The target is an EfeO-type cupredoxin-like domain-containing protein from an Actinomycetota bacterium, and the sequence used here may be just one domain of it. Its binding site spans several β-strands and their neighboring loops, mixing nonpolar side chains with serines, threonines, arginines and lysines. The binder is an antibody Fv.

Target sequence: MFFVATRATLNISSTAFDKSRIVIARNGVLTIRNADRKPYVLTIGATPLTVRAKSSASLRLPQKGTFSIVCAKWPSLVATVVVK

Starting antibody: VH: QVQLVQSGAEVKKPGSSVKVSCKASGGNFSDYTFGWVRQAPGQGLEWVGSVDAEDGETNYARKFQGRVTITADKSSNIAYMELTSLRFEDTAVYYCARNEPLPLGNFWVLIDDVFAVWGQGTTVTVSS VL: QSALTQPPSASGSPGQSVTISCTGTYNDVEYVMVVSWYQQHAGKVPKLMIFENSFRPSGVPDRFSGSKSGNTASLTVSGLQAEDEADYYCSSDEDNTGHLVFGGGTKLTVL

This is the structural model for those sequences.
Amino acid sequence: MFFVATRATLNISSTAFDKSRIVIARNGVLTIRNADRKPYVLTIGATPLTVRAKSSASLRLPQKGTFSIVCAKWPSLVATVVVK
Amino acid sequence: QVQLVQSGAEVKKPGSSVKVSCKASGGNFSDYTFGWVRQAPGQGLEWVGSVDAEDGETNYARKFQGRVTITADKSSNIAYMELTSLRFEDTAVYYCARNEPLPLGNFWVLIDDVFAVWGQGTTVTVSS
Amino acid sequence: QSALTQPPSASGSPGQSVTISCTGTYNDVEYVMVVSWYQQHAGKVPKLMIFENSFRPSGVPDRFSGSKSGNTASLTVSGLQAEDEADYYCSSDEDNTGHLVFGGGTKLTVL
Repeated sequence: MFFVATRATLNISSTAFDKSRIVIARNGVLTIRNADRKPYVLTIGATPLTVRAKSSASLRLPQKGTFSIVCAKWPSLVATVVVK
Repeated sequence: QVQLVQSGAEVKKPGSSVKVSCKASGGNFSDYTFGWVRQAPGQGLEWVGSVDAEDGETNYARKFQGRVTITADKSSNIAYMELTSLRFEDTAVYYCARNEPLPLGNFWVLIDDVFAVWGQGTTVTVSS
Repeated sequence: QSALTQPPSASGSPGQSVTISCTGTYNDVEYVMVVSWYQQHAGKVPKLMIFENSFRPSGVPDRFSGSKSGNTASLTVSGLQAEDEADYYCSSDEDNTGHLVFGGGTKLTVL
């Protein structure tokens, strides 16, 4: 890649992410925005994080690697974050 | 060092309005959500509302909907709360507060409406 | 306060453990309670002690611990010390509309 973003956004609406794959720089900031009126408990790698209804959470990703984003209750919510 | 410095105490008459400021220093102002929380004398904490400093999106407690306006001015690094049609029961200390990056597992997270940094509070007294 | 119920007071002796509860009344299959806890000493501003039910900000001693089961969250203060005497508030979403609410607060007295 000629560039690796230092900021990226992953939007949730209608129980779906707008992207299935995000590539971001080491120490980059991924923002997850939840437009739905229900919360989602996501597992990012092995770490749980709740994104509240009509709210956002941002993550700084310090380690290179590939991390899944999944939601046990809503299997349609799945994405991959590649940290380079 | 992150600091939130609020404007001074206000004495207001019923039916009037008050606008409280919250000057933020430290960090990039646009990255944060600013909340307003009040505390009446001898009472608990009550959330008034919040604003996302990047896009100005607000969320207000139902009790204050229609009477409160919360804004964030990126050019000055100041958040504001304006409360109109003041009543005696609006007498309280009004805090501004901000989220802050927090450690969660192997990540640092910034979560809306988790208030890690607080201003010193602004006393608003509504009296005749 | 309507959505989050805390006991108005709690007490313990130095060295003991005390648990403060926070119970939400909103029930929906698509709702998940997520709690933060704040400490407020008399005349001081609130301080965040716990977020995401059980995680501590940097600088908060590990004798403060949080847990959640269903719609009830608990803050446990172990090894009680005199400086733990304060008011404690939980906060969470009121429901699925993104509105935040605080519990009514619990005054912790160290005997």

Antibody residues carry the prefix H: for the heavy chain or L: for the light chain, and residues without a prefix belong to the target. Numbering runs sequentially along each chain, without a standard antibody scheme. Every structure here is a model, and computation rather than experiment decides whether a swap strengthens, weakens or maintains binding. Each mutant is built on and compared with the parent, meaning the best design so far.

In the starting model, CDR-H3 lies along the target's strands, forming backbone hydrogen bonds with S58 and R60 and placing nonpolar side chains against I44, T47, L49, L59 and L61. The light chain meets the region around K38, T50, R52 and K73. In CDR-H1, H:D31 forms a salt bridge with R7.

The first mutant, H:L104F in CDR-H3, is predicted to destabilize the complex. The parent's leucine rests against T47 and L49, and phenylalanine keeps both contacts while also reaching P48. Both side chains are hydrophobic, so the difference probably lies in shape: a flat, rigid ring may fit this strand surface less well than a smaller, branched side chain, even though it touches more of it.

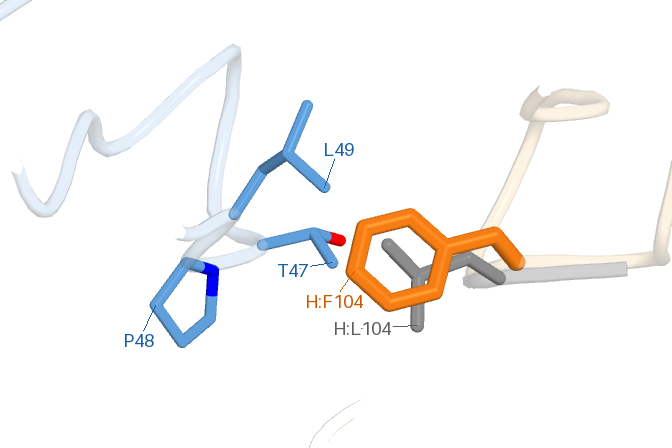
The H:L104F swap beside T47, P48 and L49, with the old side chain in gray, the new one in orange and target residues in blue. In every panel, a dashed line is a polar contact in that particular model; some don't hold up in repeat predictions, and the text doesn't count them.

L:D93W, in CDR-L3, is predicted to destabilize the complex severely. The aspartate both packs against R52 and forms a salt bridge with it, whereas tryptophan can only keep the packing. Elsewhere, H:D112 loses the hydrogen bond from its backbone to R52, and L:E30 loses its packing and salt bridge with K38. The bulky ring seems to disturb its surroundings as well as removing a charge partner.

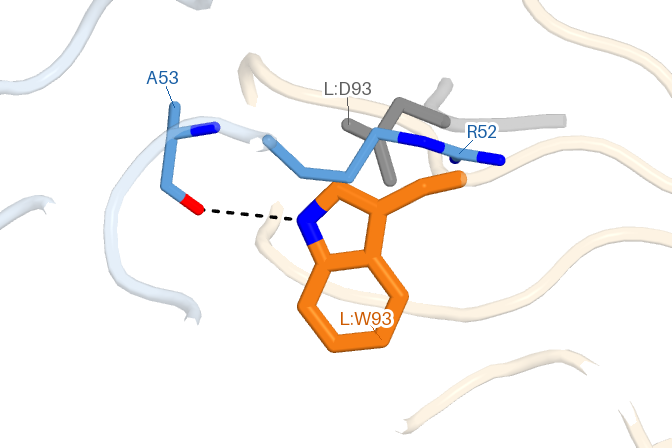
The L:D93W swap, shown with R52 and A53.

Back in CDR-H3, H:W108D is predicted to stabilize the complex. Tryptophan lies against R60 while the two backbones share a hydrogen bond. Aspartate preserves both interactions and adds a salt bridge to the arginine, which is the likely source of the gain. A hydrogen bond also appears between L:E52, in CDR-L2, and T50, in addition to the existing one to that residue's backbone. This mutant becomes the parent.

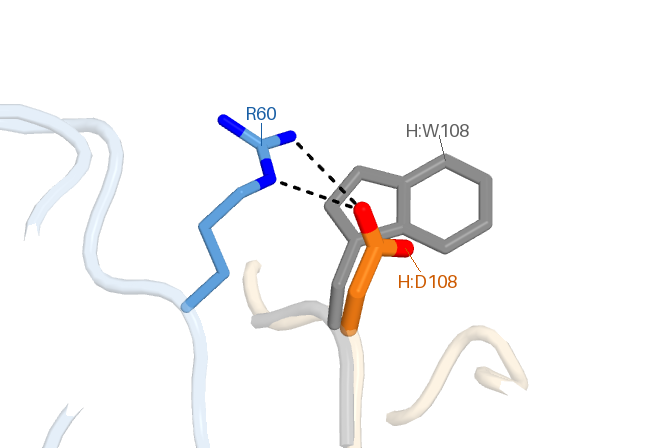
The H:W108D swap, shown with R60.

Shortening an acidic side chain in CDR-L1 with L:E30D leaves predicted stability about the same. Glutamate packs against K38 and W74 and pairs its charge with K38. Aspartate still touches K38, but gives up W74 and forms its salt bridge with K73 instead. Elsewhere, H:E54 gains a salt bridge with R33 and the extra L:E52 bond to T50 disappears. With two lysines in reach, either acid can apparently find a partner. The parent keeps its glutamate.

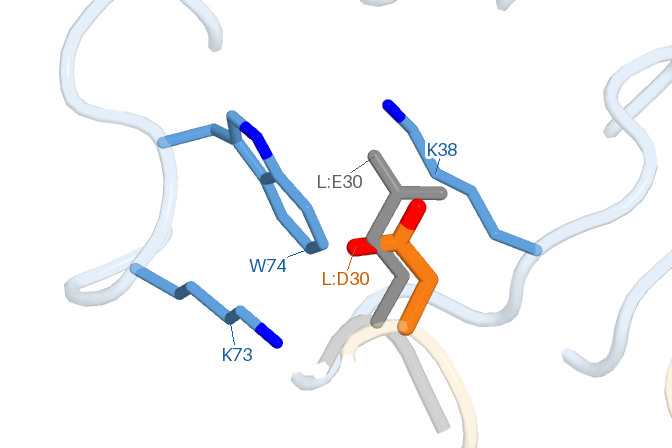
The L:E30D swap, shown with K38, K73 and W74.

The next mutant repeats L:D93W on the parent that now carries H:D108, and the prediction is again a large destabilization. As before, tryptophan touches R52 but cannot replace the salt bridge. This time L:D95 gains contacts with P39 and A53, including a hydrogen bond to the A53 backbone, while H:D112 loses its bond to the S56 backbone and L:E52 its extra bond to T50. The side effects differ between the two backgrounds, so the shared change, a large neutral ring replacing a small acid beside R52, is the more plausible cause.

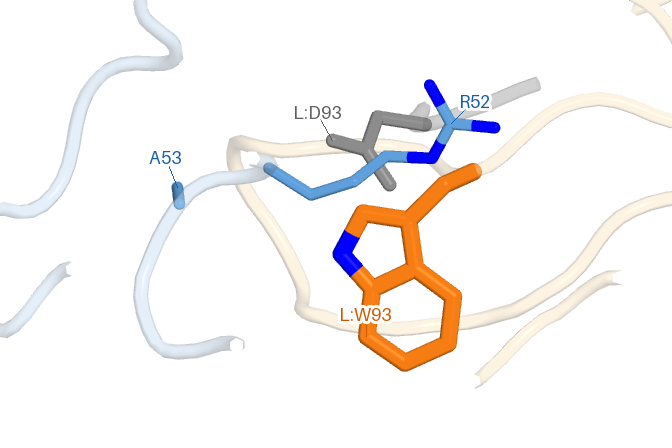
The L:D93W swap in the H:D108 background, shown with R52 and A53.

Trimming a CDR-H3 side chain with H:L110V is expected to destabilize the complex. This position binds through a backbone-to-backbone hydrogen bond with S58, which valine retains, so the contacts do not explain the loss. Valine is shorter and branches closer to the main chain, and it may support the loop's shape less well.

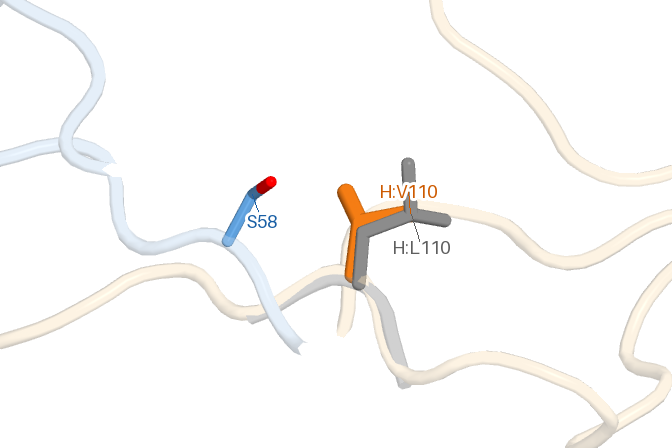
The H:L110V swap, shown with S58.

With H:D108Y, the modelled complex is destabilized. Tyrosine maintains the backbone hydrogen bond and the packing with R60, but the salt bridge goes, as does the extra L:E52 bond to T50. Two aromatic residues, tryptophan and tyrosine, have now fared worse than aspartate at this CDR-H3 position. That suggests a negative charge serves R60 better than a ring laid against it.

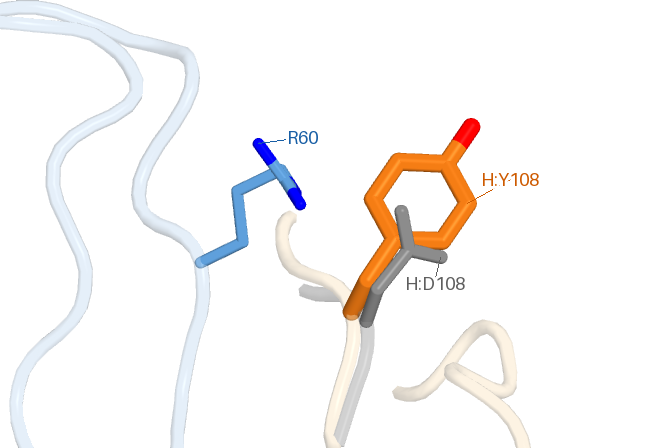
The H:D108Y swap, shown with R60.

L:L100R, in CDR-L3, makes no appreciable difference to predicted stability. Leucine only grazes R52, while the new arginine packs against it and brings two positive charges close together. The H:D112 bond to the S56 backbone and the extra L:E52 bond to T50 are lost. Added packing may offset the repulsion, or nearby acids such as L:D93 may soften it. The swap is not carried forward.

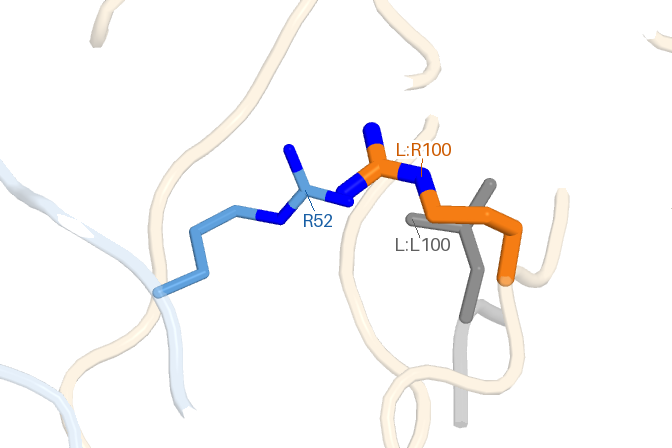
The L:L100R swap, shown with R52.

Removing a single hydroxyl from CDR-L1 with L:Y31F is predicted to destabilize the complex sharply. The tyrosine has no consistent contact with the target, and phenylalanine merely brushes P39. The losses show up next door, where L:V29 gives up the hydrogen bond from its backbone to K73 and L:E30 stops packing on K38. The hydroxyl may help hold the loop in position, which would explain how a residue can matter without binding the target directly.

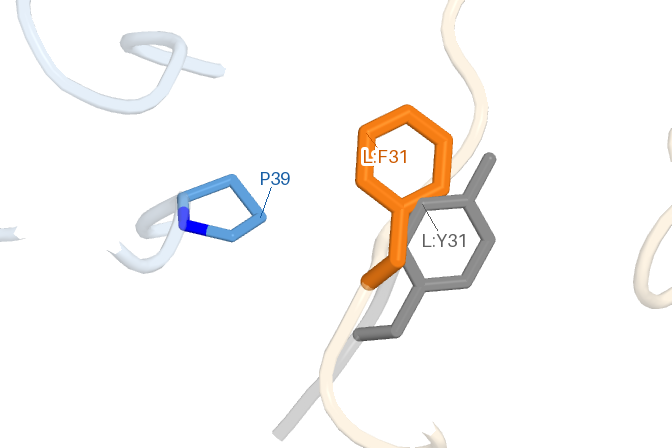
The L:Y31F swap, shown with P39.

The CDR-H3 swap H:F107L is predicted to make the complex less stable. In the parent, phenylalanine covers a largely nonpolar patch formed by I44, T47, L59 and L61. Leucine reaches the first three but falls short of L61, so the patch appears to need the larger side chain to fill it. At H:104, only three residues away, leucine is the better of this same pair, showing how local such preferences are.

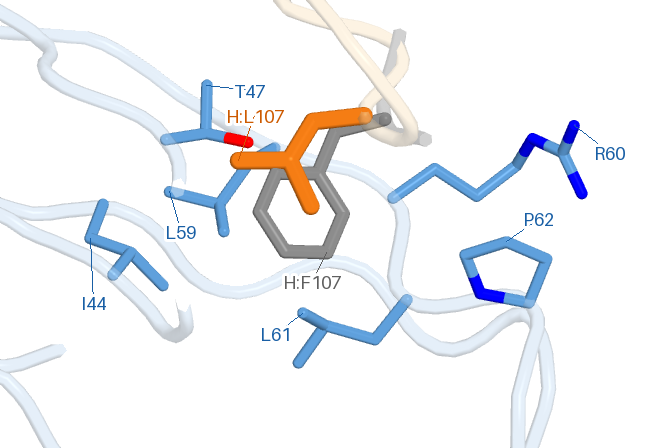
The H:F107L swap, shown with I44, T47, L59, R60, L61 and P62.

For H:L104Y, the computed outcome is a strong destabilization. Like phenylalanine, tyrosine adds P48 to leucine's contacts with T47 and L49, and it also forms a hydrogen bond to the P48 backbone. The extra L:E52 bond to T50 is lost. The local gains do not account for the result. A ring may simply sit poorly here, and the new hydrogen bond may not repay the cost of taking a polar group out of water.

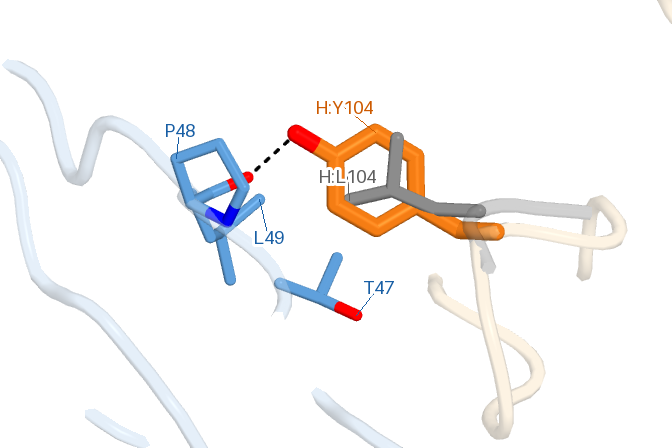
The H:L104Y swap, shown with T47, P48 and L49.

L:N96D, in CDR-L3, is also predicted to destabilize the complex greatly. In the current parent, asparagine makes only glancing contact with R37, K38, P39 and A53, and aspartate keeps just the light touches on R37 and A53. Despite the basic residues nearby, no salt bridge forms. Such faint contacts hardly explain so large an effect. The loop may depend on the amide, or another negative charge may be unwelcome near L:D93 and L:D95.

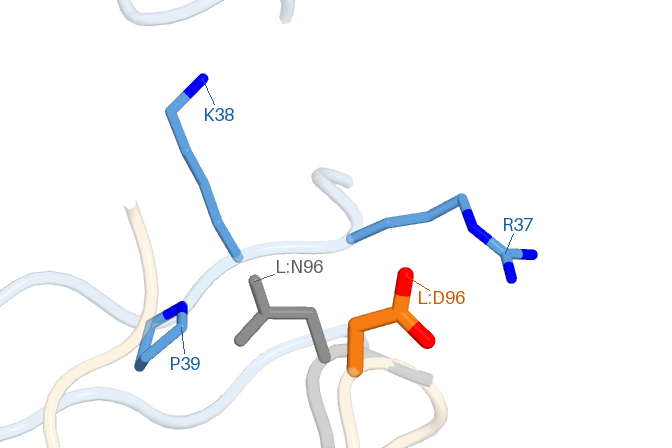
The L:N96D swap, shown with R37, K38 and P39.

Proline in CDR-H3, as H:L104P, brings a large predicted destabilization. Leucine's packing on T47 and L49 has no counterpart to compare, because the mutant cannot be placed on the target with confidence. Proline restricts the backbone and lacks leucine's reach, so it may distort the loop, although an uncertain model cannot establish that. Leucine remains preferred over all three alternatives tried here.

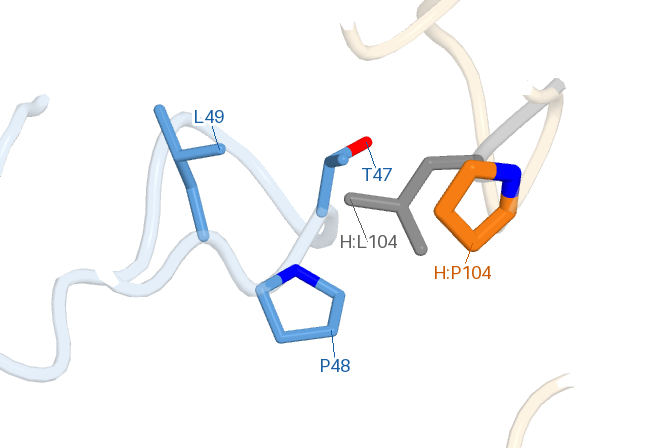
The H:L104P swap, shown with T47, P48 and L49.

H:D108E is predicted to leave the complex about as stable as the parent. Glutamate reproduces all of aspartate's interactions with R60: the backbone hydrogen bond, the packing and the salt bridge. The extra L:E52 bond to T50 vanishes again without evident cost, so it is probably a minor feature. Taken with the aromatic variants, this points to charge mattering more than exact length at H:108. Aspartate stays.

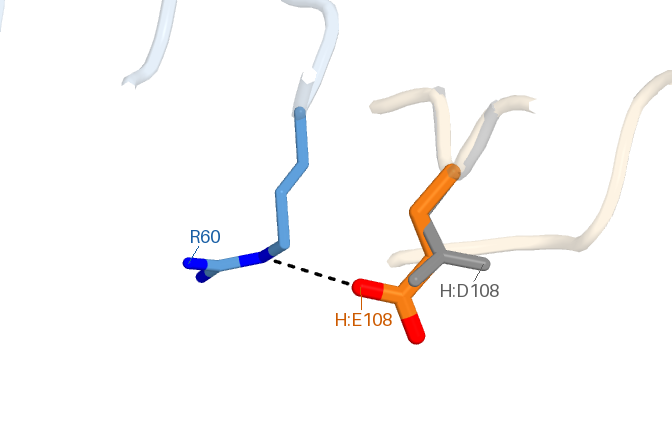
The H:D108E swap, shown with R60.

Near the beginning of CDR-H3, H:P101W is predicted to stabilize the complex. Proline makes no lasting contact with the target, whereas tryptophan reaches V29, S58, L59 and R60. H:V109 loses its packing on L59, and the extra L:E52 bond to T50 goes too. The broad indole ring likely more than compensates by covering nonpolar surface beside the strand that the loop already grips. This mutant, carrying H:W101 and H:D108, becomes the parent.

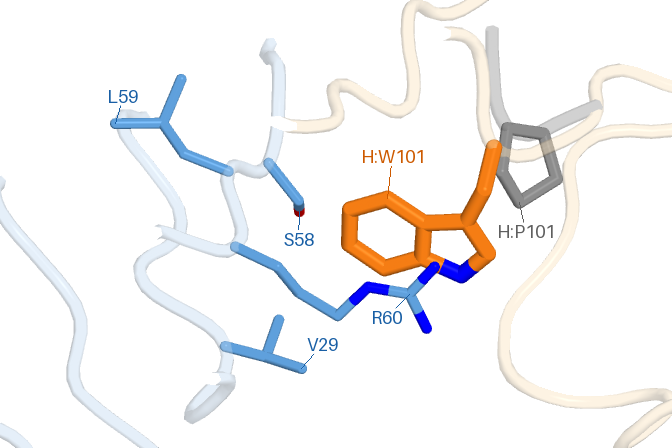
The H:P101W swap, shown with V29, S58, L59 and R60.

Reversing a CDR-H3 charge with H:D113K has little net effect on predicted stability. Aspartate's salt bridge with R52 is replaced by lysine packing against R52 and hydrogen bonding to S55. The neighbors adjust: L:E52 forms a salt bridge with R52, L:V34 packs against that arginine, and H:D112 packs on S55. Meanwhile, the H:D112 backbone loses its bond to R52, and L:E52 its bond to the T50 backbone. These changes seem roughly to cancel, and the parent is retained.

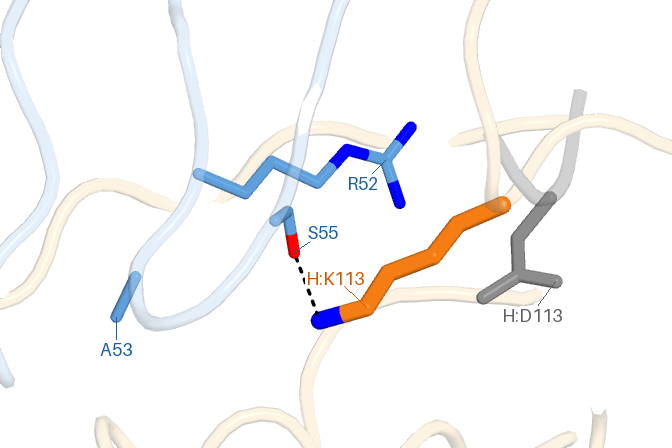
The H:D113K swap, shown with R52, A53 and S55.

Neutralizing the same position with H:D113N likewise preserves predicted stability. Asparagine loses the salt bridge and makes only slight contact with R52, and no replacement appears elsewhere. Since acidic, basic and neutral residues perform similarly, this salt bridge probably contributes little, perhaps because L:D93 already pairs with the arginine. The parent keeps H:D113.

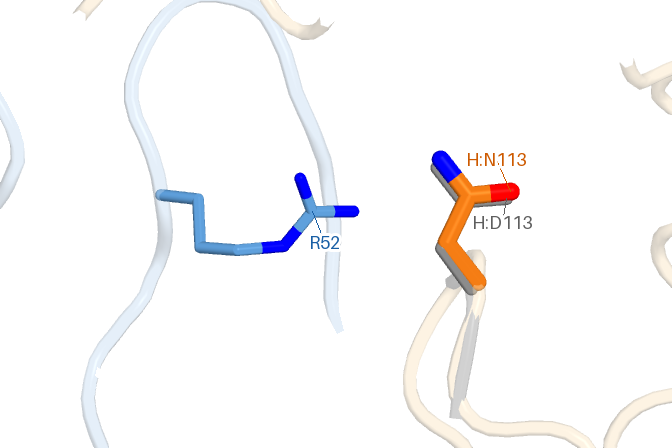
The H:D113N swap, shown with R52.

One residue earlier in CDR-H3, H:D112P is predicted to stabilize the complex. In the parent, aspartate hydrogen bonds to S56 and, through its backbone, to R52. Proline gives up both bonds and simply packs against S56, so the contacts alone do not explain the gain. Its ring may hold the loop in a shape suited to binding, or it may spare the cost of partly burying a charge. The swap is kept.

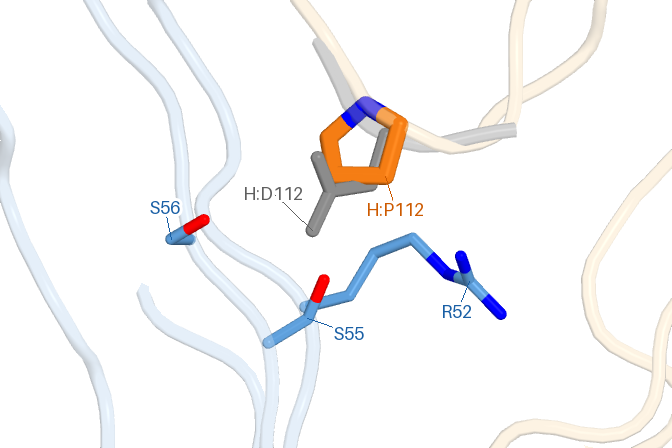
The H:D112P swap, shown with R52, S55 and S56.

The best design overall combines H:P101W, H:W108D and H:D112P, all in CDR-H3, with an unchanged light chain. It is predicted to form a much more stable complex than the starting antibody, and its interface is modelled with confidence.

Final antibody: VH: QVQLVQSGAEVKKPGSSVKVSCKASGGNFSDYTFGWVRQAPGQGLEWVGSVDAEDGETNYARKFQGRVTITADKSSNIAYMELTSLRFEDTAVYYCARNEWLPLGNFDVLIPDVFAVWGQGTTVTVSS VL: QSALTQPPSASGSPGQSVTISCTGTYNDVEYVMVVSWYQQHAGKVPKLMIFENSFRPSGVPDRFSGSKSGNTASLTVSGLQAEDEADYYCSSDEDNTGHLVFGGGTKLTVL

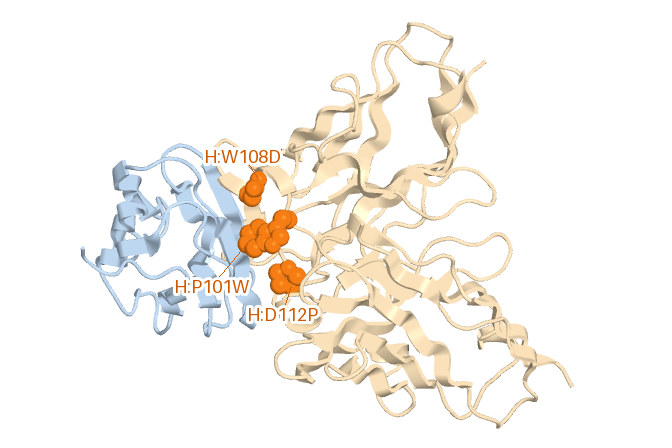
The whole final complex, with the target in pale blue, the antibody in pale orange and side chains that differ from the start as orange spheres.

For this target, the predictions favor a CDR-H3 that pairs its backbone with S58 and R60 and matches each side chain to the surface beside it. That means tryptophan at H:101 over V29 and S58 to R60, phenylalanine at H:107 on the patch that includes L61, and leucine at H:104 against T47 and L49. H:108 does best with an acid facing R60, and either length serves. Leucine is preferred to valine at H:110, and proline to aspartate at H:112. On the light chain, the predictions favor keeping L:D93 paired with R52, along with L:Y31 and L:N96, which matter more than their sparse contacts suggest. L:30 accepts either acid near the lysines, while H:113 and L:100 tolerate the changes in charge tried there.

The swaps to avoid, by these predictions, are aromatic rings or proline at H:104, aromatic rings at H:108, leucine at H:107, tryptophan at L:93, phenylalanine at L:31 and aspartate at L:96. Although the site is rich in positive charge, an acid is not favored everywhere, and extra contacts appear to help only when the side chain suits its place in the loop.